# Minibinder mutations against a bacterial non-specific lipid-transfer protein

The target was a bacterial non-specific lipid-transfer protein, or possibly one domain of it.

Target sequence: MRVLASVLQTGSDRPADALERHLVRLGAANAYEQAGVGPEDISVAEVHDATAIGEIIQSEVLGLCPAGEGGPMAERGETRIGGRIPINPSGGLESKGHPIGATGLGQIFELVAQLRGEAGARQVEGARIAIAENGGGLRGVEEAVACITLLGR

Starting binder sequence: GFRFYAGDLDLDDVPDRFSAVMPPEDEGDELLFLLAEWQRDGDDRTLTLRYYRVDLDTREAEVIYEVEVEDVRSARDMVRALRRHSRRALRIWR

Backbone model:
């Protein structure tokens, strides 16, 4: 298992509808460039906000679908285990215990289990490249800080 | 490696805690993990950085390097501290 990229990205002063300047989009683009992969290569994702709207926004800004297609993609089941791009196969942050109380570490444990083929009933078939997004704080209409991690086997 | 991309950031917007993965150069069953804690009591502007060795098999974490960075008053100060101490933590890791 390898860390392919690790990016810490701060937010911008953007209008709410200027998603091209969303900090996660900027951080993900930088992470993809660092790793030499594209969003089409991602097998599985863990994102901080596990609400339905949060997952939709994150799927779009991570580049896992075109802008505006996150809702339809989720409705078609593409983001569930067995779908094209599973998001939060762990069930989200609250379903994990983690040492030192760090929610970002819980995401890493899930994705490492996925890449190793050790996730049991939650296993994403053929998981090869994983992305984690963990954010915090508040700056206008987005998080103030986001960490983007790419993992591969 | 680990890269920092900072725009114009008001440090008052930064969460009290944030974290990042520090990639080691070698593949392995361990990670170096940063937990940053921001202390803003009155005029106190201290950033505490704790770097953990994390075992990916047992899920145990042990601090291997810890530092308190005082008087952090700008995004530039924060990024400079993160870069400096992350490089030191990676040397200790090896």
């Amino acid at each position: 298992m390898r860390v392919l990229a690790s990016v810490l990205q701060t937010g911008s002063d953007r209008p709410a509808d200027a998603l091209e300047r969303h900090l996660v989009r900027l951080g993900a683009a930088n992470a993809y460039e660092q790793a030499g992969v594209g969003p089409e290569d991602i097998s599985v994702a863990e994102v901080h906000d596990a609400t339905a709207i949060g997952e939709i926004i994150q799927s779009e800004v991570l580049g896992l679908c075109p802008a505006g297609e996150g809702g339809p993609m989720a409705e078609r089941g593409e983001t569930r285990i067995g779908g094209r791009i599973p998001i939060n196969p762990s069930g989200g942050l609250e379903s994990k215990g983690h040492p030192i109380g760090a929610t970002g570490l819980g995401q890493i444990f899930e994705l490492v289990a996925q890449l190793r083929g050790e996730a049991g009933a939650r296993q994403v078939e053929g998981a090869r490249i994983a992305i984690a997004e963990n954010g915090g704080g508040l700056r206008g209409v987005e998080e103030a800080v986001a960490c983007i991690t790419l993992l591969g086997r | 490696g680990f890269r920092f991309y900072a725009g114009d950031l008001d440090l008052d917007d930064v969460p009290d805690r944030f974290s990042a993965v520090m990639p080691p150069e070698d593949e392995g069953d361990e990670l170096l993990f940063l937990l940053a804690e921001w202390q803003r009591d009155g005029d106190d502007r201290t950033l505490t950085l704790r770097y953990y060795r994390v075992d990916l098999d047992t899920r145990e974490a042990e601090v291997i390097y810890e530092v308190e960075v005082e008087d952090v008053r700008s995004a530039r100060d924060m990024v400079r501290a993160l870069r400096r101490h992350s490089r030191r933590a990676l040397r200790i890791w090896r």

All structures and outcomes described here were predicted by computation, and none was measured.

## Asp29Trp

The first design put tryptophan in place of the binder's Asp29, a loop residue that formed a salt bridge with target Arg116. Once the mutation was made, the predicted interaction stayed about as it had been, and the starting design remained the baseline.

Trp29 only grazed the arginine, and binder Val14 lost its contact with target Val145. The salt bridge seemed dispensable, perhaps because binder Asp57 also paired with that arginine.

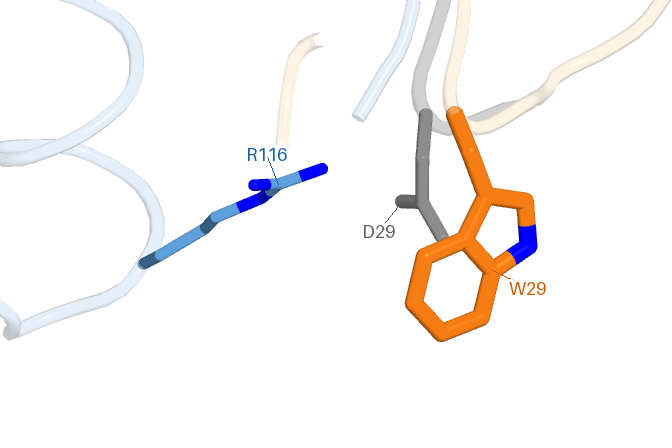
Asp29Trp beside target Arg116, with the old side chain in gray, the new one in orange and the target in blue. Throughout, dashed lines are the polar contacts of just the one model drawn; a bond that most other predictions lack is treated as absent in the text.

## Phe18Ser

Phe18, in the binder's second strand, lay against target Leu8 and Val145 and was cut back to serine. The prediction marked this as probably a neutral change, and it was not kept.

Ser18 just brushed target Gly137, and the binder shifted. Its Phe2 left target Ser6 and Leu8, while its Val14 and Pro15 picked up target Ala144 and Leu138, respectively. These new loop contacts may have offset the missing ring.

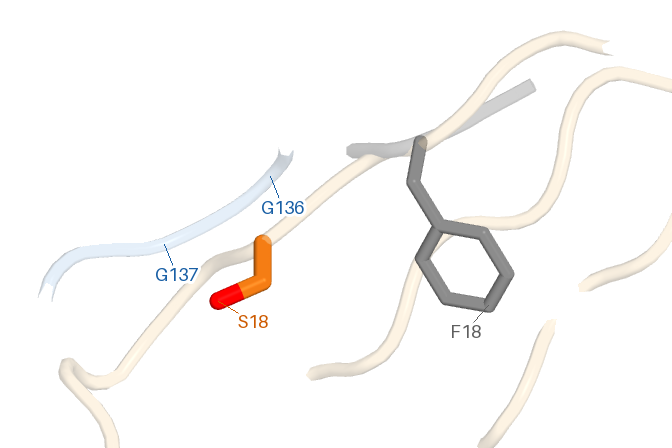
Phe18Ser near target Gly136 and Gly137, with the old binder superimposed on the new pose.

## Tyr5Phe

Binder Tyr5, in the first strand, rested on target Val7, Gln9 and Asn30 and paired its backbone with target Leu8 and Thr10. In the model, removing its hydroxyl appeared to leave the binder no better or worse at binding, so tyrosine stayed.

Phe5 lost the contacts with target Gln9 but kept the rest, which suggested that the ring and backbone did most of the work here.

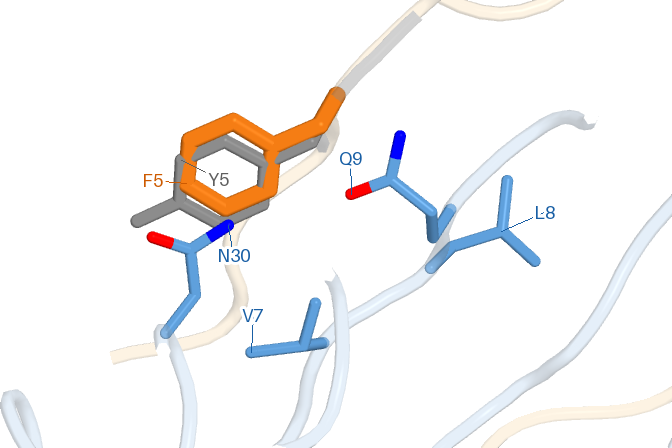
Tyr5Phe with target Val7, Leu8, Gln9 and Asn30.

## Asp26Ile

Asp26, in the binder's third strand, had no consistent contact with the target and was changed to isoleucine. Introduced into this binder, the mutation was a predicted improvement for binding, and the design became the baseline.

Ile26 settled against target Val3, and the pose moved. Binder Leu9 gained a backbone hydrogen bond with target Gly11, and binder Asp8 traded target Arg139 for Ser12 and the backbone of Asp13. Binder Phe2 and Val14 gave up target Leu8 and Val145, respectively. A nonpolar side chain probably suited the target's valine better than a carboxylate, which is costly to remove from water, although the repositioning may also have contributed.

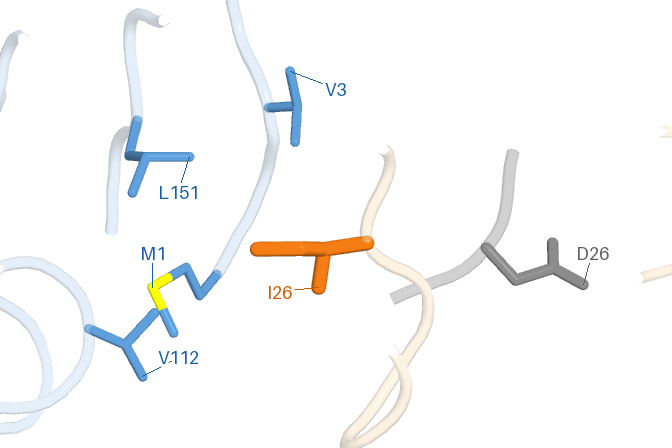
Asp26Ile with target Met1, Val3, Val112 and Leu151, with the old binder superimposed on the new pose.

## Ala61Gln

In the new baseline, Ala61 of the binder's sixth strand only skimmed target His98 and Ile100. Once it was lengthened to glutamine, the computed interaction was essentially preserved, and the baseline kept alanine.

Gln61 made only a glancing contact with target Leu105, while contacts around binder residues 21 to 23 were reshuffled. The added amide apparently found no useful partner.

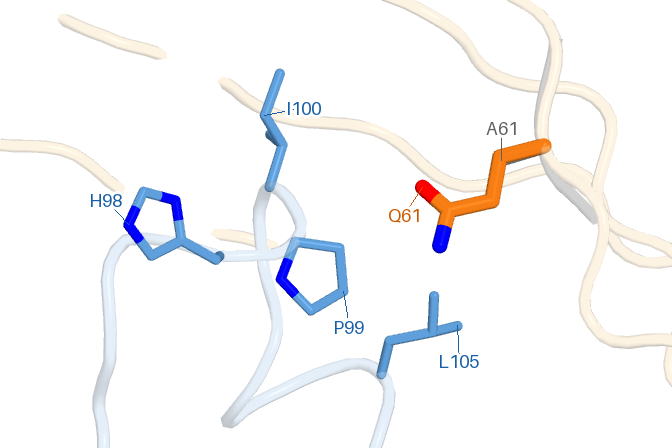
Ala61Gln with target His98, Pro99, Ile100 and Leu105.

## Ile26Val

This design shortened binder Ile26, which sat on target Val3, to valine. By prediction it was probably a neutral change, and isoleucine was retained.

Val26 still touched target Val3 and also met Met1, with some further exchange of contacts at binder Met22 and Pro23. Either branched hydrophobic residue seemed to serve, so nonpolar character probably mattered more than exact size.

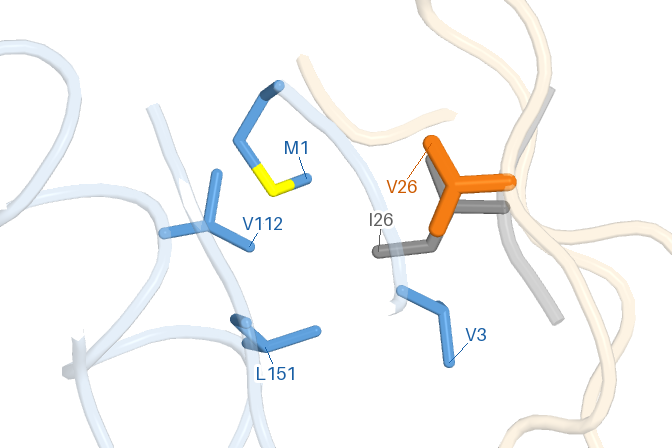
Ile26Val among target Met1, Val3, Val112 and Leu151.

## Val21Ser

Binder Val21, in the second strand, had lain against target Gly101, Gly104 and Asn134 since the pose moved. In the model, replacing it with serine appeared to leave the binder better at binding the target. This design, carrying both Ile26 and Ser21, became the baseline.

Ser21 hydrogen-bonded through its backbone to target Asn134. Binder Met22 took over the packing against target Ser6 and Val7 from binder Pro23, and binder Gly1 gained a backbone pairing with target Ser6. A smaller, polar residue may have fitted more easily beside the glycines and asparagine, letting the strand settle. The hydroxyl itself had no evident partner.

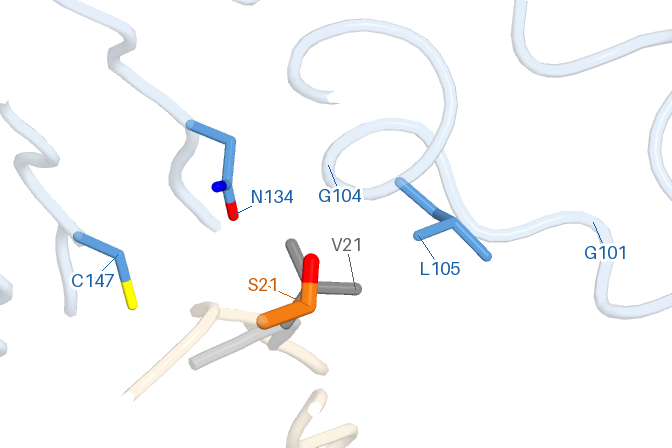
Val21Ser with target Gly101, Gly104, Leu105, Asn134 and Cys147.

## Val14Phe

Val14, a binder loop residue touching target Ala144, was enlarged to phenylalanine. In this binder the mutation was neutral for predicted binding and was not carried forward.

The ring spread across target Arg139, Glu142, Glu143 and Ala144. However, binder Gly1 lost its pairing with target Ser6, and binder Asp8 let go of target Ser12 and Asp13. The local gains and more distant losses may have cancelled out.

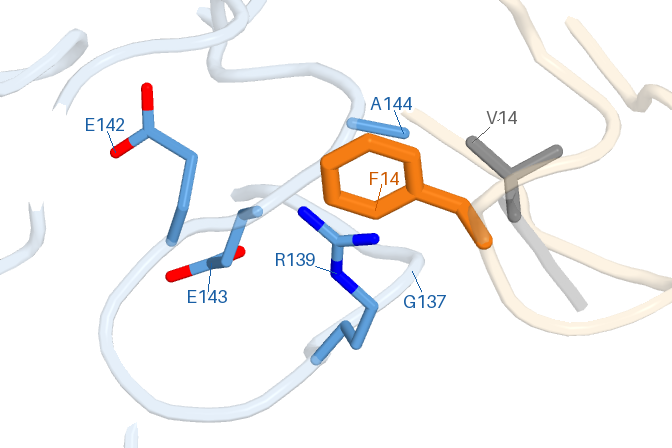
Val14Phe with target Gly137, Arg139, Glu142, Glu143 and Ala144.

## Tyr52Leu

Tyr52, in the binder's fifth strand, leaned on target Ile100. Once leucine replaced it, the modelled interaction held at about the level of the baseline, which stayed in place.

Leu52 made no lasting contact with the target. Binder Phe33, Arg59 and Ala61 also lost contacts with target Ala102, His98 and Ile100, respectively. That so much could loosen without a clear cost suggested that this target loop contributed only modestly.

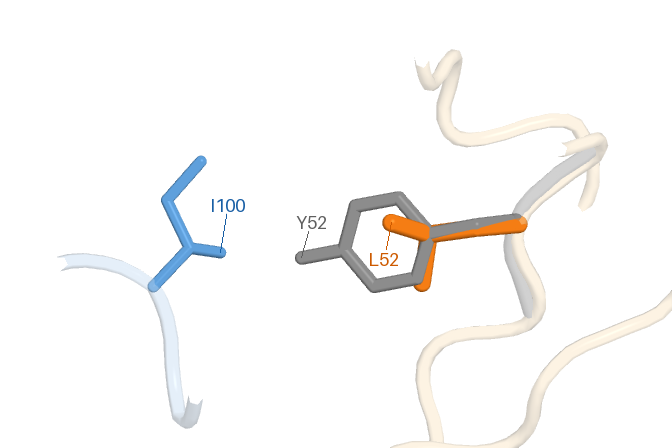
Tyr52Leu beside target Ile100.

## Ser19Ala

Binder Ser19, in the second strand, lightly touched target Gly135, Gly136 and Val145. Its mutation to alanine was computed to be probably neutral, and serine stayed.

Ala19 made contact with target Ile100 as binder Tyr52 lost it, and binder Phe33 and Arg59 again came away from target Ala102 and His98. The design seemed simply to exchange one hold on that loop for another.

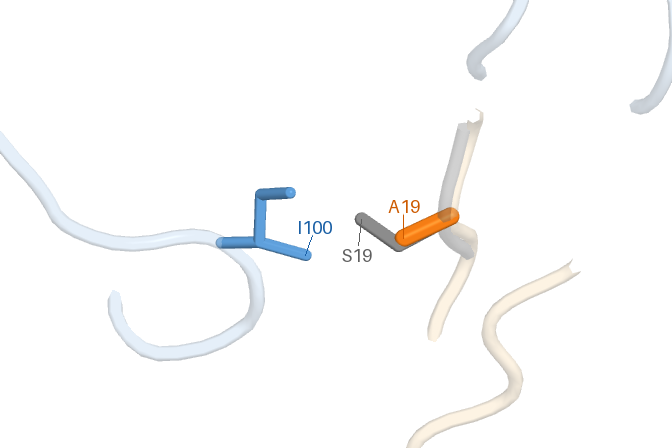
Ser19Ala beside target Ile100.

## Leu35Tyr

Leu35, in the binder's fourth strand, scarcely reached target Ile100 and Ala102. In the model, tyrosine here appeared to make binding neither stronger nor weaker, and the baseline was unchanged.

Tyr35 engaged the same residues just as faintly, and binder Ala61 slipped off target Ile100. The extra bulk apparently did not translate into packing.

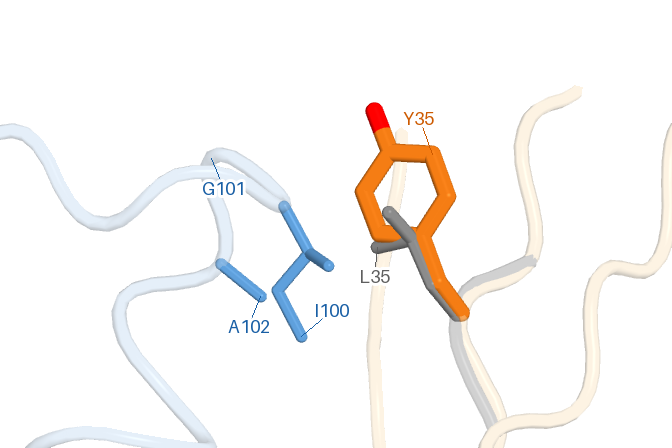
Leu35Tyr with target Ile100, Gly101 and Ala102.

## Phe33Trp

On the same binder strand, Phe33 covered target Ala102 and the helical residues Gly104 and Leu105. Introduced here, tryptophan was a neutral change for predicted binding and was not adopted.

Trp33 kept close contact only with target Leu105. The leucine may have been the partner that counted, since both aromatic rings reached it.

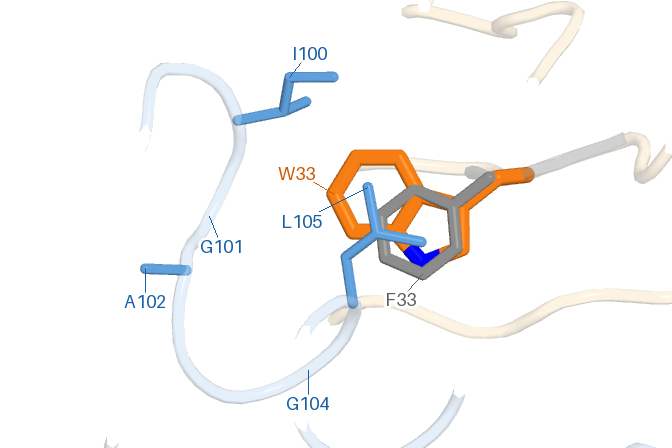
Phe33Trp with target Ile100, Gly101, Ala102, Gly104 and Leu105.

## Phe18Val

Binder Phe18 now lay over target Gly136, Gly137, Ala144 and Val145. With valine in its place, the predicted interaction was preserved, and the baseline kept phenylalanine.

Val18 retained all those contacts except the one with target Gly136. Together with the serine result in the earlier pose, this suggested that the position did not need a large ring.

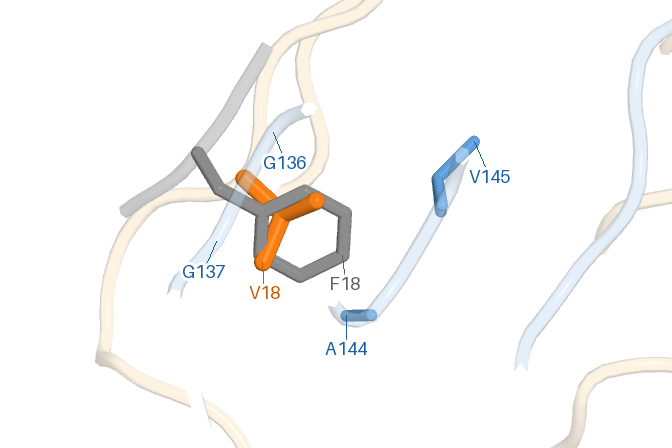
Phe18Val with target Gly136, Gly137, Ala144 and Val145.

## Pro23His

The binder's loop residue Pro23 nestled against target Ile108 and Thr149, with its backbone hydrogen-bonded to target Ser6. The prediction rated histidine here as probably a neutral change, so it was not taken forward.

His23 kept these contacts and added hydrogen bonds to target Thr149 and the backbone of Gly104. It also took over the packing against that glycine from binder Phe33. The new bonds may only have repaid the cost of stripping water from the imidazole.

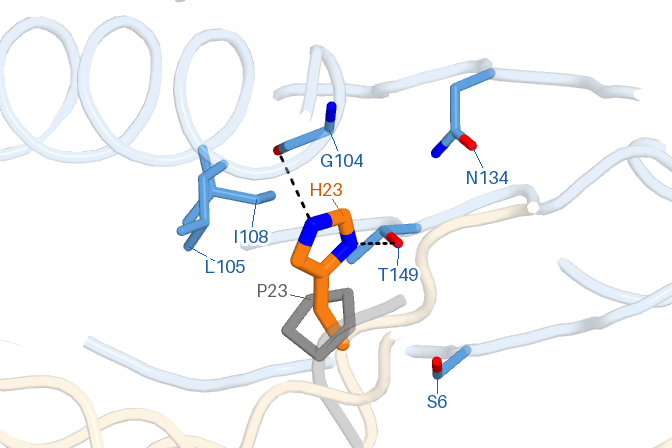
Pro23His with target Ser6, Gly104, Leu105, Ile108, Asn134 and Thr149.

## Pro23Val

The same binder proline, with its contacts to target Ser6, Ile108 and Thr149, was next changed to valine. The model showed the binder to be apparently no better or worse for it, and proline remained.

Val23 reproduced the proline's contacts. Binder residues 19 to 21 gained interactions along target residues 134 to 136, while binder Phe33, Tyr52 and Leu56 lost target Ala102, Ile100 and Phe109, respectively. These changes may have balanced, and proline's rigidity did not seem essential.

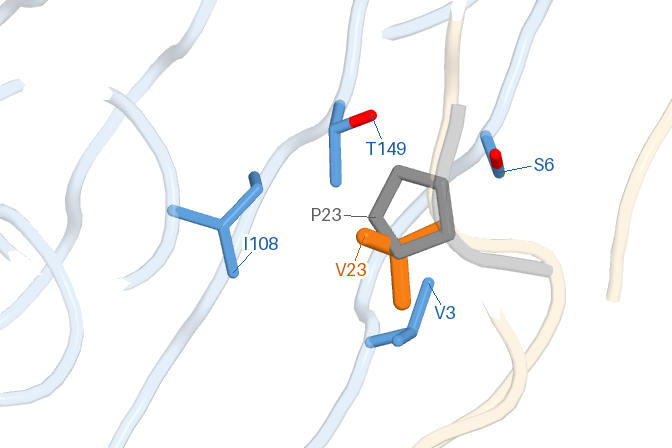
Pro23Val with target Val3, Ser6, Ile108 and Thr149.

## Phe4Met

Phe4, in the binder's first strand, pressed against target Leu8. Introduced at this position, methionine was neutral for computed binding and left the baseline as it was.

Met4 only brushed the leucine, and binder Tyr5 and Met22 lost packing against target Gln9 and Val7, respectively. The backbone pairing on either side probably held the strand despite the looser side chains.

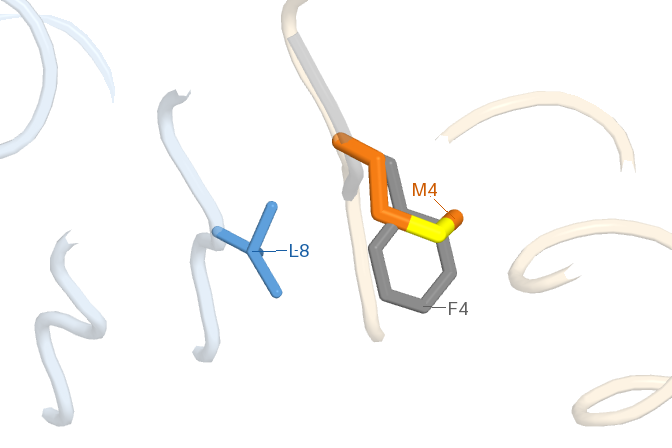
Phe4Met beside target Leu8.

## Glu25Gly

Glu25, in the binder's third strand, made marginal contact with target Val3. Once it was reduced to glycine, the predicted interaction remained much as in the baseline, and the mutation was not kept.

Gly25 was similarly peripheral. Binder Ile26, Leu31 and Phe33 gained contacts with target Arg2, Ile108 and Ile100, respectively, while binder Arg59 and Ala61 lost target His98 and Ile100. The glutamate side chain had probably contributed little.

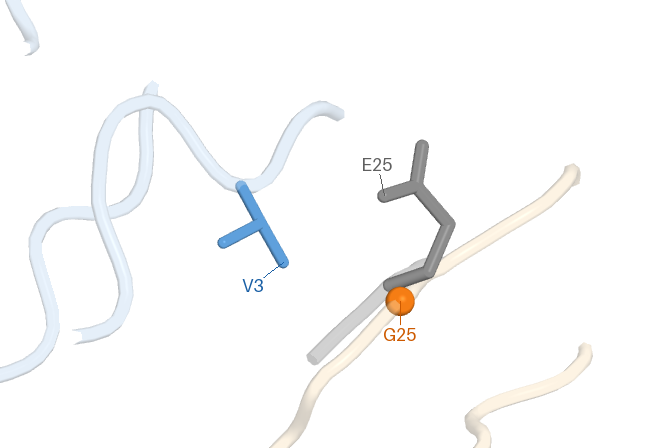
Glu25Gly beside target Val3.

## The overall best design and what the target favored

The best design carried Asp26Ile and Val21Ser. It was predicted to bind far better than the starting design, and its interface was modelled with confidence.

Final binder sequence: GFRFYAGDLDLDDVPDRFSASMPPEIEGDELLFLLAEWQRDGDDRTLTLRYYRVDLDTREAEVIYEVEVEDVRSARDMVRALRRHSRRALRIWR

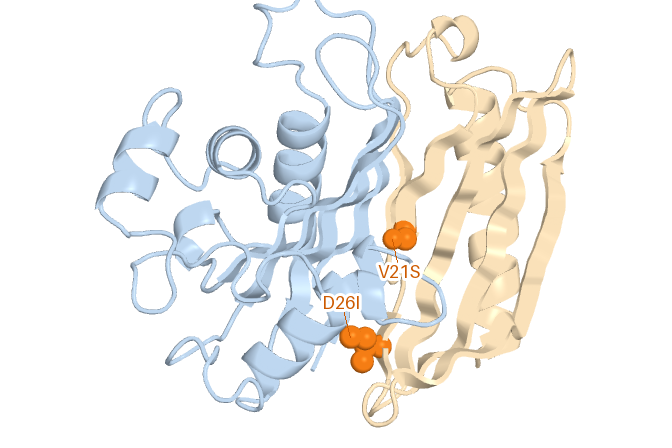
The whole final complex, with the target in pale blue, the binder in pale orange and the side chains that differ from the start as orange spheres.

The predictions favored a binder whose first strand and adjoining loops paired, backbone to backbone, along target Ser6 to Gly11. Binder Tyr5, Leu9 and Met22 added packing along this stretch, and phenylalanine served about as well at position 5. Hydrophobic residues at binder positions 33, 54 and 56 covered target Leu105, Phe109 and Val112, with binder Asp29 and Asp57 meeting target Arg116. Several of these positions were never mutated, so their importance rested on the modelled structure alone.

The clearest predicted preferences were for a branched hydrophobic residue, isoleucine or valine, at binder position 26 against target Val3, and for serine at binder position 21 beside target Asn134. The residues to avoid were aspartate at 26 and, in the shifted pose, valine at 21. Elsewhere the predictions were tolerant: extra bulk at binder positions 14, 29, 33, 35 and 61 brought no clear gain, nor did added hydrogen bonds at 23, and the rings at 4, 18 and 52 could each be replaced singly without a clear loss.